Researcher: The target is carbonic anhydrase from Saccharomycetaceae.

Target sequence: MISDTPFTLTHDSKLDDLLAANKQWSKSMNNLHPSLFPEFNGKGQQPHTLFIGCSDSRYNETCLGVLPGEVFTWKTVANICNPEDLTLMATLEFAIRCLKVNKVVVCGHTDCGGIKTCLTGQLEPLKDKEGLNCGHLYQYLHDIDELHRSEKEQLASFPTLEEKSKYLSHCNVKRQFAQIMKNDTVKNAIVAQELEVYGLVYNVDSGLLDPVIAN

Starting minibinder sequence: GVLTYDFDFDFESEEELLDALEDLFEMGLELARELDEDGRRRRVRIRFYYPDENGRRRQVTIEVIN

Modelled complex:
Amino acid sequence: MISDTPFTLTHDSKLDDLLAANKQWSKSMNNLHPSLFPEFNGKGQQPHTLFIGCSDSRYNETCLGVLPGEVFTWKTVANICNPEDLTLMATLEFAIRCLKVNKVVVCGHTDCGGIKTCLTGQLEPLKDKEGLNCGHLYQYLHDIDELHRSEKEQLASFPTLEEKSKYLSHCNVKRQFAQIMKNDTVKNAIVAQELEVYGLVYNVDSGLLDPVIAN
Amino acid sequence: GVLTYDFDFDFESEEELLDALEDLFEMGLELARELDEDGRRRRVRIRFYYPDENGRRRQVTIEVIN
């Protein structure tokens, strides 16, 4: 297949293509890091960091330059961190108490689809049965809609959707970070000097990180 | 440049800090928002001091960067 894109797979890819791509990846990884699979990953994981991010396809924990085995991950639409979400609560416990990570990173990103949906008035259309028919996504994004409404005054000072979106992405990291700080496992680990928590924004057009919460 | 605002809080125990941590962080976020008037970058640095269970003085720092 000849393509003008840098991507490995396409919508037309089938199971055999996925498996072939995986074999090439494993071979490349063994060439670059011959001990990774047999001497480290094969003997168990020891991550140092929990990465909490958005499900957006343009980034993941590898933006930290890490290899398999270094980072425990949890990704959701718009990196929403509901403090009552059992999967979030269980992930925090596993990462902090069982695996003993000493860093939690809440990493948002620029050009976030969930944020732009709210900024452009496209939230209500999501539930339209004759349109996208996305009732659960509609309900889920209300967290971002609340943020959007609370920032209306400041958002007026930005002239473009791009600038509004970037500003709100930074606000969203602070909001979701605040939700993480409600978790008892997180709070206890911070007070015990066993954990640091950071907030970051990934710039999709450069691959670079902006700090929002530091220590 | 970056303007840094420092806030220091002393606690008598880890338990006292734990009880207050969430609320103080929320306050820090609000302060960072209020101090951001002219589009200049702001750093609100919150330092918490407390004794550990052995009486040793410890420090936690959280910085909010706009």
């Amino acid at each position: 297949m000849i393509s003008d894109t840098p991507f490995t797979l396409t919508h037309d890819s089938k199971l055999d293509d996925l498996l072939a791509a995986n074999k090439q990846w494993s071979k490349s990884m063994n060439n670059l890091h011959p001990s990774l699979f047999p001497e480290f990953n094969g003997k168990g994981q020891q991550p140092h960091t929990l990465f909490i991010g958005c499900s957006d396809s343009r980034y993941n924990e590898t933006c930290l330059g890490v290899l398999p085995g270094e980072v425990f991950t949890w990704k959701t639409v718009a990196n929403i961190c509901n403090p009552e979400d059992l999967t979030l609560m269980a992930t925090l416990e596993f990462a902090i108490r069982c695996l003993k990570v000493n860093k939690v990173v809440v990493c948002g990103h620029t050009d976030c689809g969930g944020i732009k949906t709210c900024l452009t008035g496209q939230l209500e259309p999501l539930k339209d049965k004759e349109g996208l028919n996305c009732g659960h996504l509609y309900q889920y994004l209300h967290d971002i809609d609340e943020l959007h409404r609370s920032e209306k005054e400041q958002l007026a000072s930005f002239p473009t959707l791009e600038e509004k979106s970037k500003y709100l992405s930074h606000c969203n990291v602070k909001r979701q970070f605040a939700q993480i700080m409600k978790n008892d496992t997180v709070k206890n680990a911070i007070v015990a000097q066993e954990l640091e928590v950071y907030g970051l924004v990934y710039n999709v057009d450069s691959g670079l990180l902006d700090p929002v919460i530091a220590n | 440049g970056v303007l840094t605002y420092d806030f220091d809080f002393d606690f008598e125990s880890e338990e006292e800090l734990l009880d207050a941590l969430e609320d103080l962080f929320e306050m820090g976020l609000e302060l960072a928002r209020e101090l951001d008037e002219d589009g200049r970058r702001r750093r609100v640095r919150i330092r918490f001091y407390y004794p550990d269970e052995n009486g040793r003085r410890r420090q936690v720092t959280i910085e909010v960067i706009n």

Modeller: All structures and binding effects discussed here are predicted by computation rather than measured.

Researcher: The first variant makes Y50V and V60K in the binder's strands. Y50 hydrogen-bonds to target Q193 and the backbone of V191, while V60 rests against target I190. How does it fare?

Modeller: It is a poorer predicted binder than the start, with no reliable placement on the target. Valine lacks the tyrosine's reach, and lysine brings charge to a nonpolar contact; either could be responsible.

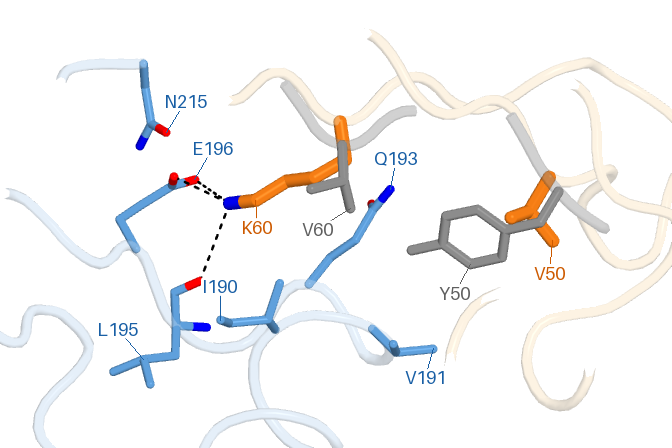
V60K and Y50V near target I190, V191 and Q193, with old side chains gray, new ones orange and target residues blue. Here and below, any dashes link polar atoms that lie close in one sampled model; the description keeps to bonds found in a majority of the models.

Researcher: What about L18N, L29Y and N66D? In the binder's helix, L18 meets target K187, N188 and V191, and L29 meets target K174, which the terminal N66 hydrogen-bonds.

Modeller: The calculation disfavors it, and the binding position is again uncertain. Polar asparagine may suit V191 badly, but its effect cannot be separated from the others.

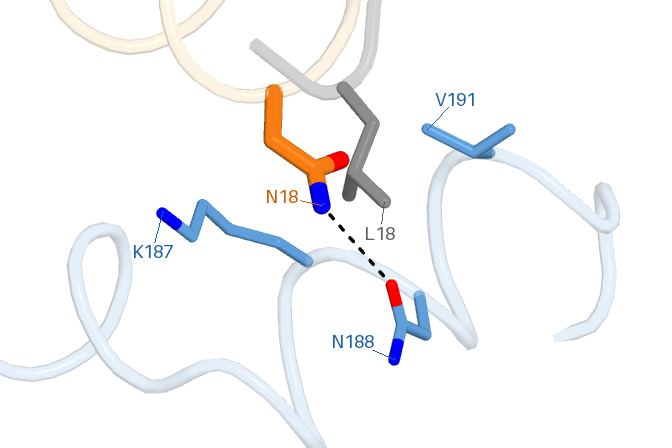
L18N beside target K187, N188 and V191.

Researcher: Next come D36Y and I62F. Helix residue D36 has no lasting target contact, and strand residue I62 only grazes target M181, I213, A214 and N215.

Modeller: This is a much better predicted binder and becomes the incumbent. Y36 lies against target Q154 and Y167, while F62 only brushes A214 and N215. The tyrosine plausibly extends the interface, though neither replacement is tested alone.

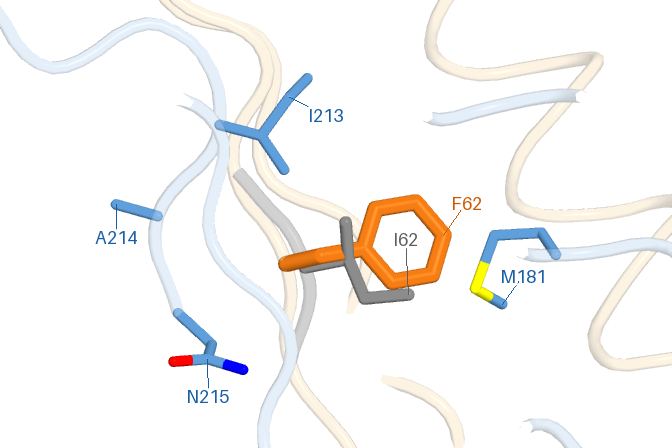
I62F among target M181, I213, A214 and N215.

Researcher: And L17I, E22Q, E63K and V64T? On the helix, L17 touches target V191, and E22 touches K182 and salt-bridges K187. On the strand, E63 pairs with the backbone of target A214, and V64 meets K174 and I213.

Modeller: Expect a much weaker binder than the incumbent. I17 keeps its contact and K63 its backbone bond, but Q22 loses the salt bridge and the more polar T64 only skims target V212 and I213. Both losses probably matter.

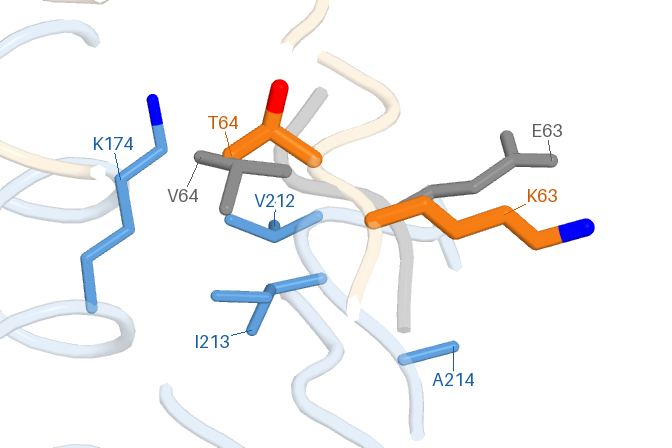
E63K and V64T along target K174, V212, I213 and A214.

Researcher: Take L18V, F25V and E37R, all helical. L18 contacts target K187, N188 and V191, F25 covers F177, A178, M181 and I213, and E37 just reaches Q154.

Modeller: The calculation favors this variant, so all its replacements carry forward. V18 retains target N188 and V191, V25 retains F177 and M181, and R37 stays peripheral. Those reduced contacts don't explain the gain. However, binder F62 now sits against target F177, M181 and I190, so the smaller V25 may make room for it.

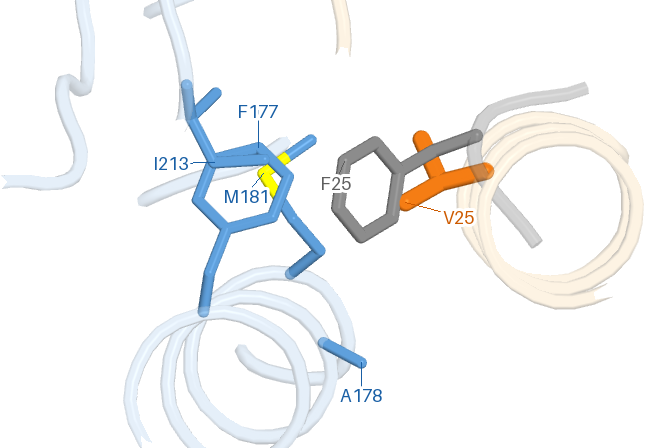
F25V facing target F177, A178, M181 and I213.

Researcher: How about L17F, V25I, R37P and Y50A? L17 and Y50 both touch target V191, V25 meets F177 and M181, and R37 brushes Q154.

Modeller: It is a far poorer predicted binder, and no dependable complex emerges. Proline could distort the helix, the larger side chains could crowd the interface, and alanine removes the ring at 50.

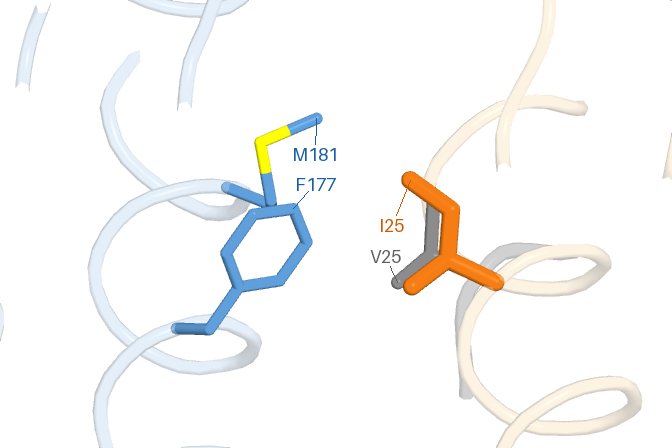
V25I beside target F177 and M181.

Researcher: Consider Y5F, G28L, F62I and V64L. Y5 in the first strand and G28 in the helix make no regular target contact. F62 meets target F177, M181 and I190, and V64 meets K174 and I213.

Modeller: This one is strongly disfavored by the calculation. F5 stays off the interface, L28 grazes target I213, and L64 keeps the valine's partners. I62 touches F177, I213 and N215 but gives up M181 and I190. The ring may fill that hydrophobic patch better, although leucine at 28 could also crowd it.

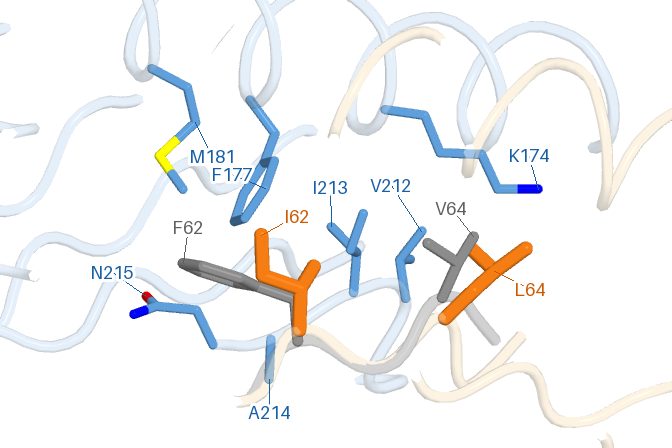
F62I and V64L near target K174, F177, M181 and I213.

Researcher: What of L21V, E22F, Y36F and E63S? Helix residue L21 touches target M181 and K187, E22 salt-bridges K187, Y36 lies against Q154, F158 and Y167, and E63 pairs with A214.

Modeller: The variant is expected to be a much weaker binder. V21 keeps its partners and S63 its backbone bond. F22 touches target A178 and K182 but cannot form the salt bridge, and F36 loses steady contact. That suggests roles for the charge at 22 and perhaps the hydroxyl at 36.

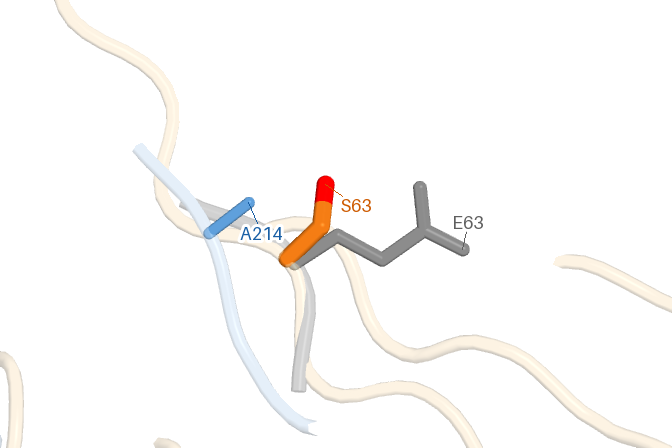
E63S next to target A214.

Researcher: Now F7L, E22D, L29I and V60I. F7, in the first strand, is off the interface. E22 meets target K182 and K187, L29 meets K174 and A178, and V60 meets I190.

Modeller: That gives a better predicted binder and a new incumbent. L7 remains off the interface. D22 keeps the salt bridge while nestling against target M181, K182 and K187, I29 trades A178 for I213, and I60 adds V191. Binder V18 also gains a backbone hydrogen bond to target K187. The shorter acid and reshaped hydrophobic side chains may together allow a closer fit.

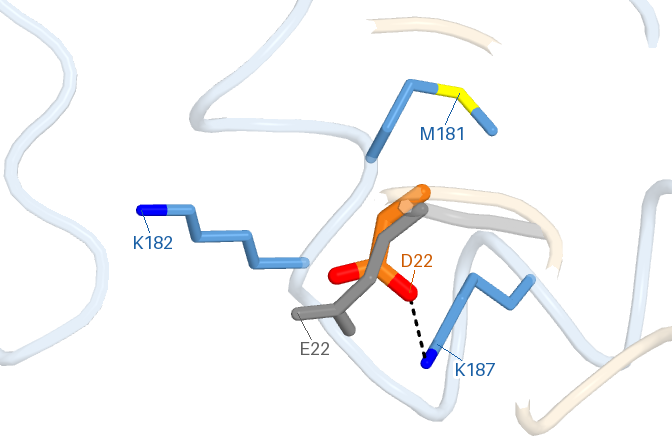
E22D beside target M181, K182 and K187.

Researcher: What happens with E14S and V64I? E14, early in the helix, touches target V191, and V64 touches I213.

Modeller: Predicted binding is essentially unchanged, so the incumbent stays. S14 nearly leaves target V191, while I64 keeps I213 and adds K174. Position 14 seems undemanding, and isoleucine preserves the nonpolar, branched character of valine.

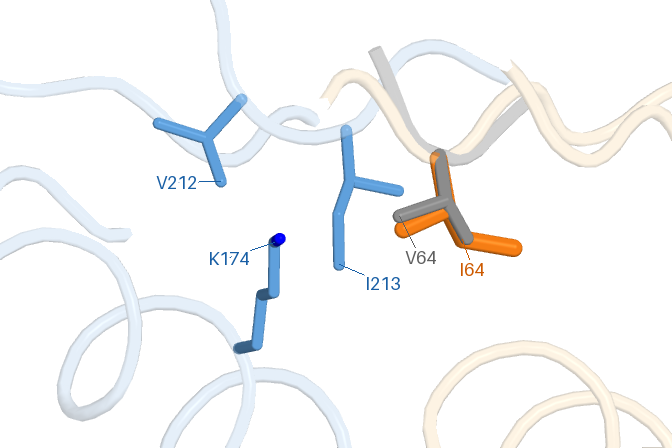
V64I near target K174, V212 and I213.

Researcher: And E26P, I29L and I60V? Mid-helix E26 skims target K182, I29 contacts K174 and I213, and I60 contacts I190 and V191.

Modeller: The calculation disfavors it heavily. P26 has no stable contact, L29 keeps its partners, and V60 loses target V191. Binder D22 also stops nestling against target M181 and K187. Proline lacks the backbone NH a helix needs, so it is a likely culprit, though the reversions may contribute.

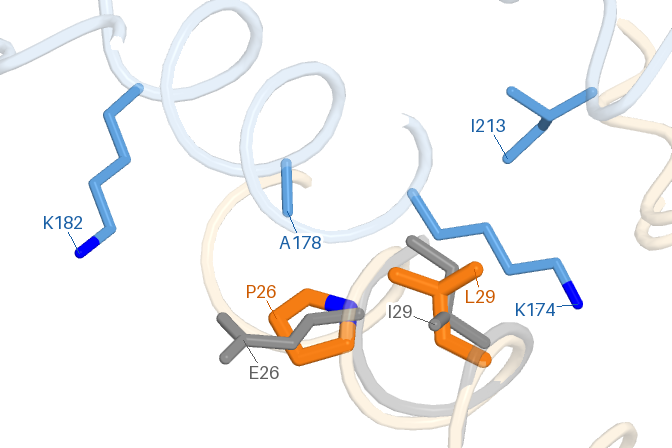
I29L and E26P facing target K174, A178, K182 and I213.

Researcher: Next are V18I, E26D and Y50F. V18 meets target K187, N188 and V191, E26 skims K182, and Y50 touches V191 and hydrogen-bonds to its backbone and to Q193.

Modeller: The calculation rates it about level with the incumbent, which stays. I18 preserves the valine's contacts and D26 grazes target A178. F50 loses the hydrogen bonds but still leans on V191, suggesting that the ring matters more than the hydroxyl here.

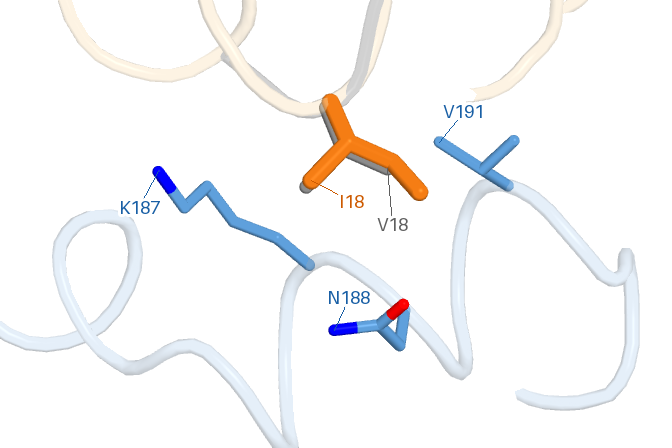
V18I beside target K187, N188 and V191.

Researcher: How do R37T and E63V compare? R37 brushes target Q154, and E63 pairs with the backbone of A214.

Modeller: They make little predicted difference and are not kept. T37 has no consistent contact, and V63 retains the pairing. A bond between backbones needs no particular side chain, which probably explains the tolerance.

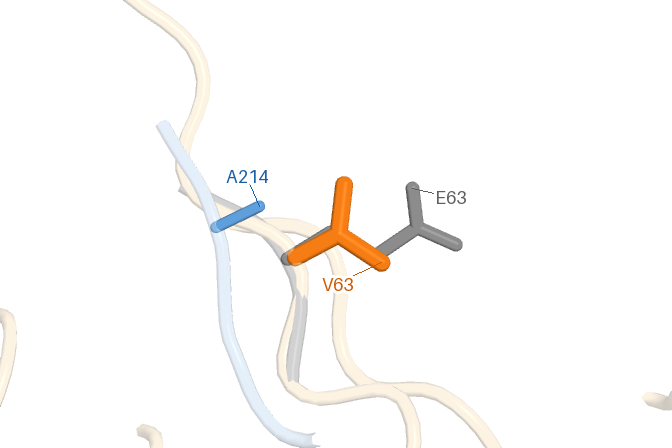
E63V next to target A214.

Researcher: Consider D22S, R33E and I65P. D22 salt-bridges target K187. Helix residue R33 salt-bridges E151 and hydrogen-bonds to the backbone of S150. I65, in the binder's tail, touches target P211 and pairs with the backbone of V212.

Modeller: This is a far poorer predicted binder. S22 loses its salt bridge, E33 puts negative charge near target E151, and P65 touches V212 without the backbone bond. Binder N66 loses its own pairing with V212 too. Each replacement plausibly removes an anchor.

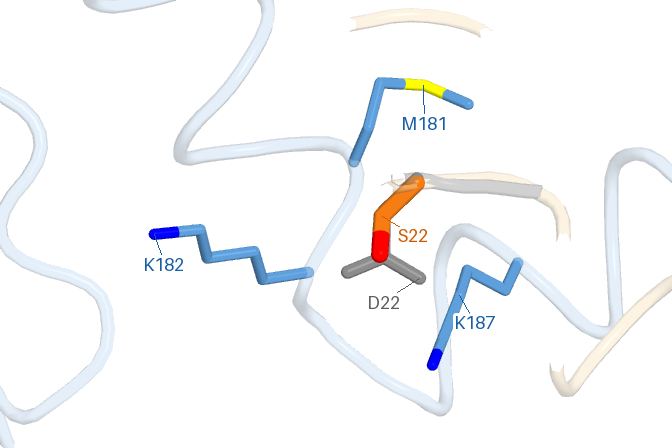
D22S beside target M181, K182 and K187.

Researcher: What about L21M, D22N and R37Q? L21 and D22 both meet target M181 and K187, and R37 brushes Q154.

Modeller: A much weaker binder is expected. M21 adds target I190 and V191, and Q37 remains marginal. N22 resembles aspartate in shape but is neutral, and it loses K187. That points again to the charge, although methionine may also fit poorly.

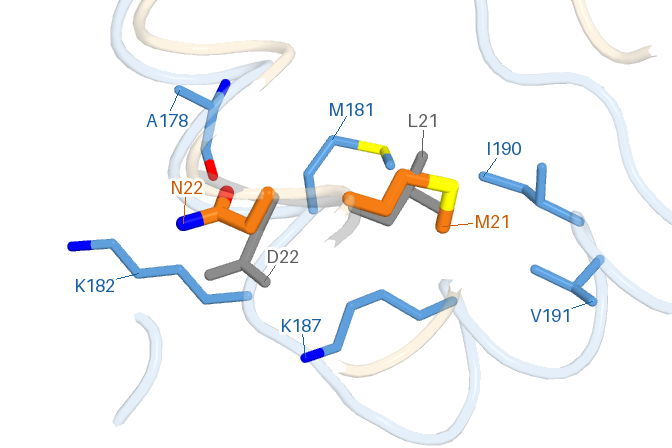
L21M and D22N near target M181, K182, K187, I190 and V191.

Researcher: And D19E with I65L? Helix residue D19 makes no sustained target contact, and I65 touches target P211 and pairs with V212.

Modeller: The prediction hardly moves, and the incumbent remains. E19 stays off the interface, while L65 reproduces the isoleucine's contacts, presumably because it keeps both a nonpolar side chain and a backbone NH.

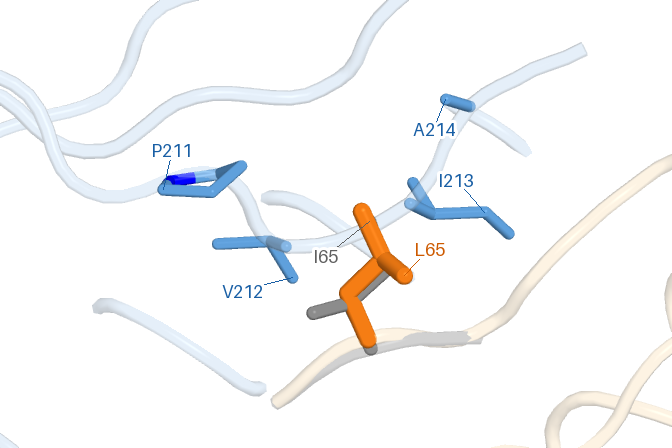
I65L along target P211, V212, I213 and A214.

Researcher: Take R33Q, R37W and N66L. R33 bonds to target S150 and E151, R37 brushes Q154, and N66 hydrogen-bonds to K174, P211 and V212.

Modeller: The variant is disfavored by the calculation. Q33 hydrogen-bonds to target E151, Y167 and K174, W37 settles against Q154, and L66 merely grazes K174. The new contacts apparently fail to repay the lost salt bridge and terminal hydrogen bonds.

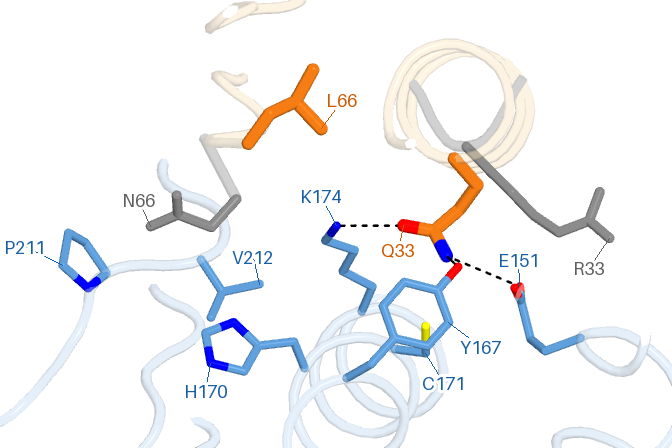
R33Q and N66L near target E151, Y167, K174, P211 and V212.

Researcher: How about E14R, E26Q, Y36H and I60Q? E14 touches target V191, E26 skims K182, Y36 lies against Q154, F158 and Y167, and I60 meets I190 and V191.

Modeller: It is a poorer predicted binder. R14 keeps target V191, Q26 grazes A178, and H36 only just reaches Q154. Q60 hydrogen-bonds to the backbone of I190 but loses V191, and binder F62 loses target M181 and I190. A smaller ring at 36 and polarity at 60 probably loosen the fit.

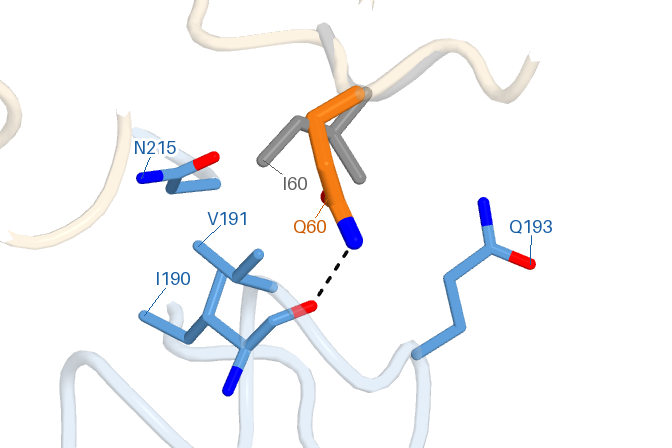
I60Q near target I190, V191, Q193 and N215.

Researcher: Which design is best overall?

Modeller: The incumbent carrying F7L, L18V, E22D, F25V, L29I, D36Y, E37R, V60I and I62F. It is a much better predicted binder than the start, with a confidently modelled interface.

Final sequence: GVLTYDLDFDFESEEELVDALDDLVEMGIELARELYRDGRRRRVRIRFYYPDENGRRRQITFEVIN

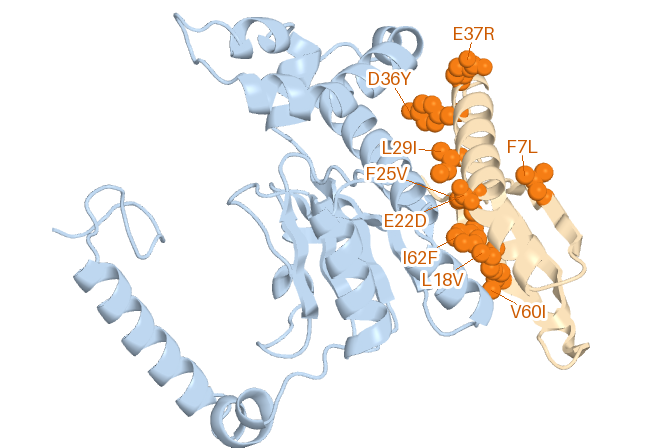
The final complex, with the target pale blue, the binder pale orange and side chains that differ from the start as orange spheres.

Researcher: What does this target want from a binder?

Modeller: The predictions favor nonpolar coverage of target F177, M181, I190, V191 and I213. The binder supplies valine or isoleucine at 18 and 64, leucine at 21, a small valine at 25, isoleucine at 29 and 60, and aromatic rings at 50 and 62.

Around that patch, they favor an acid at 22 facing target K187, arginine at 33 facing E151, and tyrosine at 36 against Q154, F158 and Y167. Binder residues 63, 65 and 66 should keep their backbone pairing with target A214 and V212.

They argue against removing either charge, putting polar residues at 60, shrinking the rings, or placing proline in the helix or at 65. Since the replacements come in groups, these individual preferences remain inferences.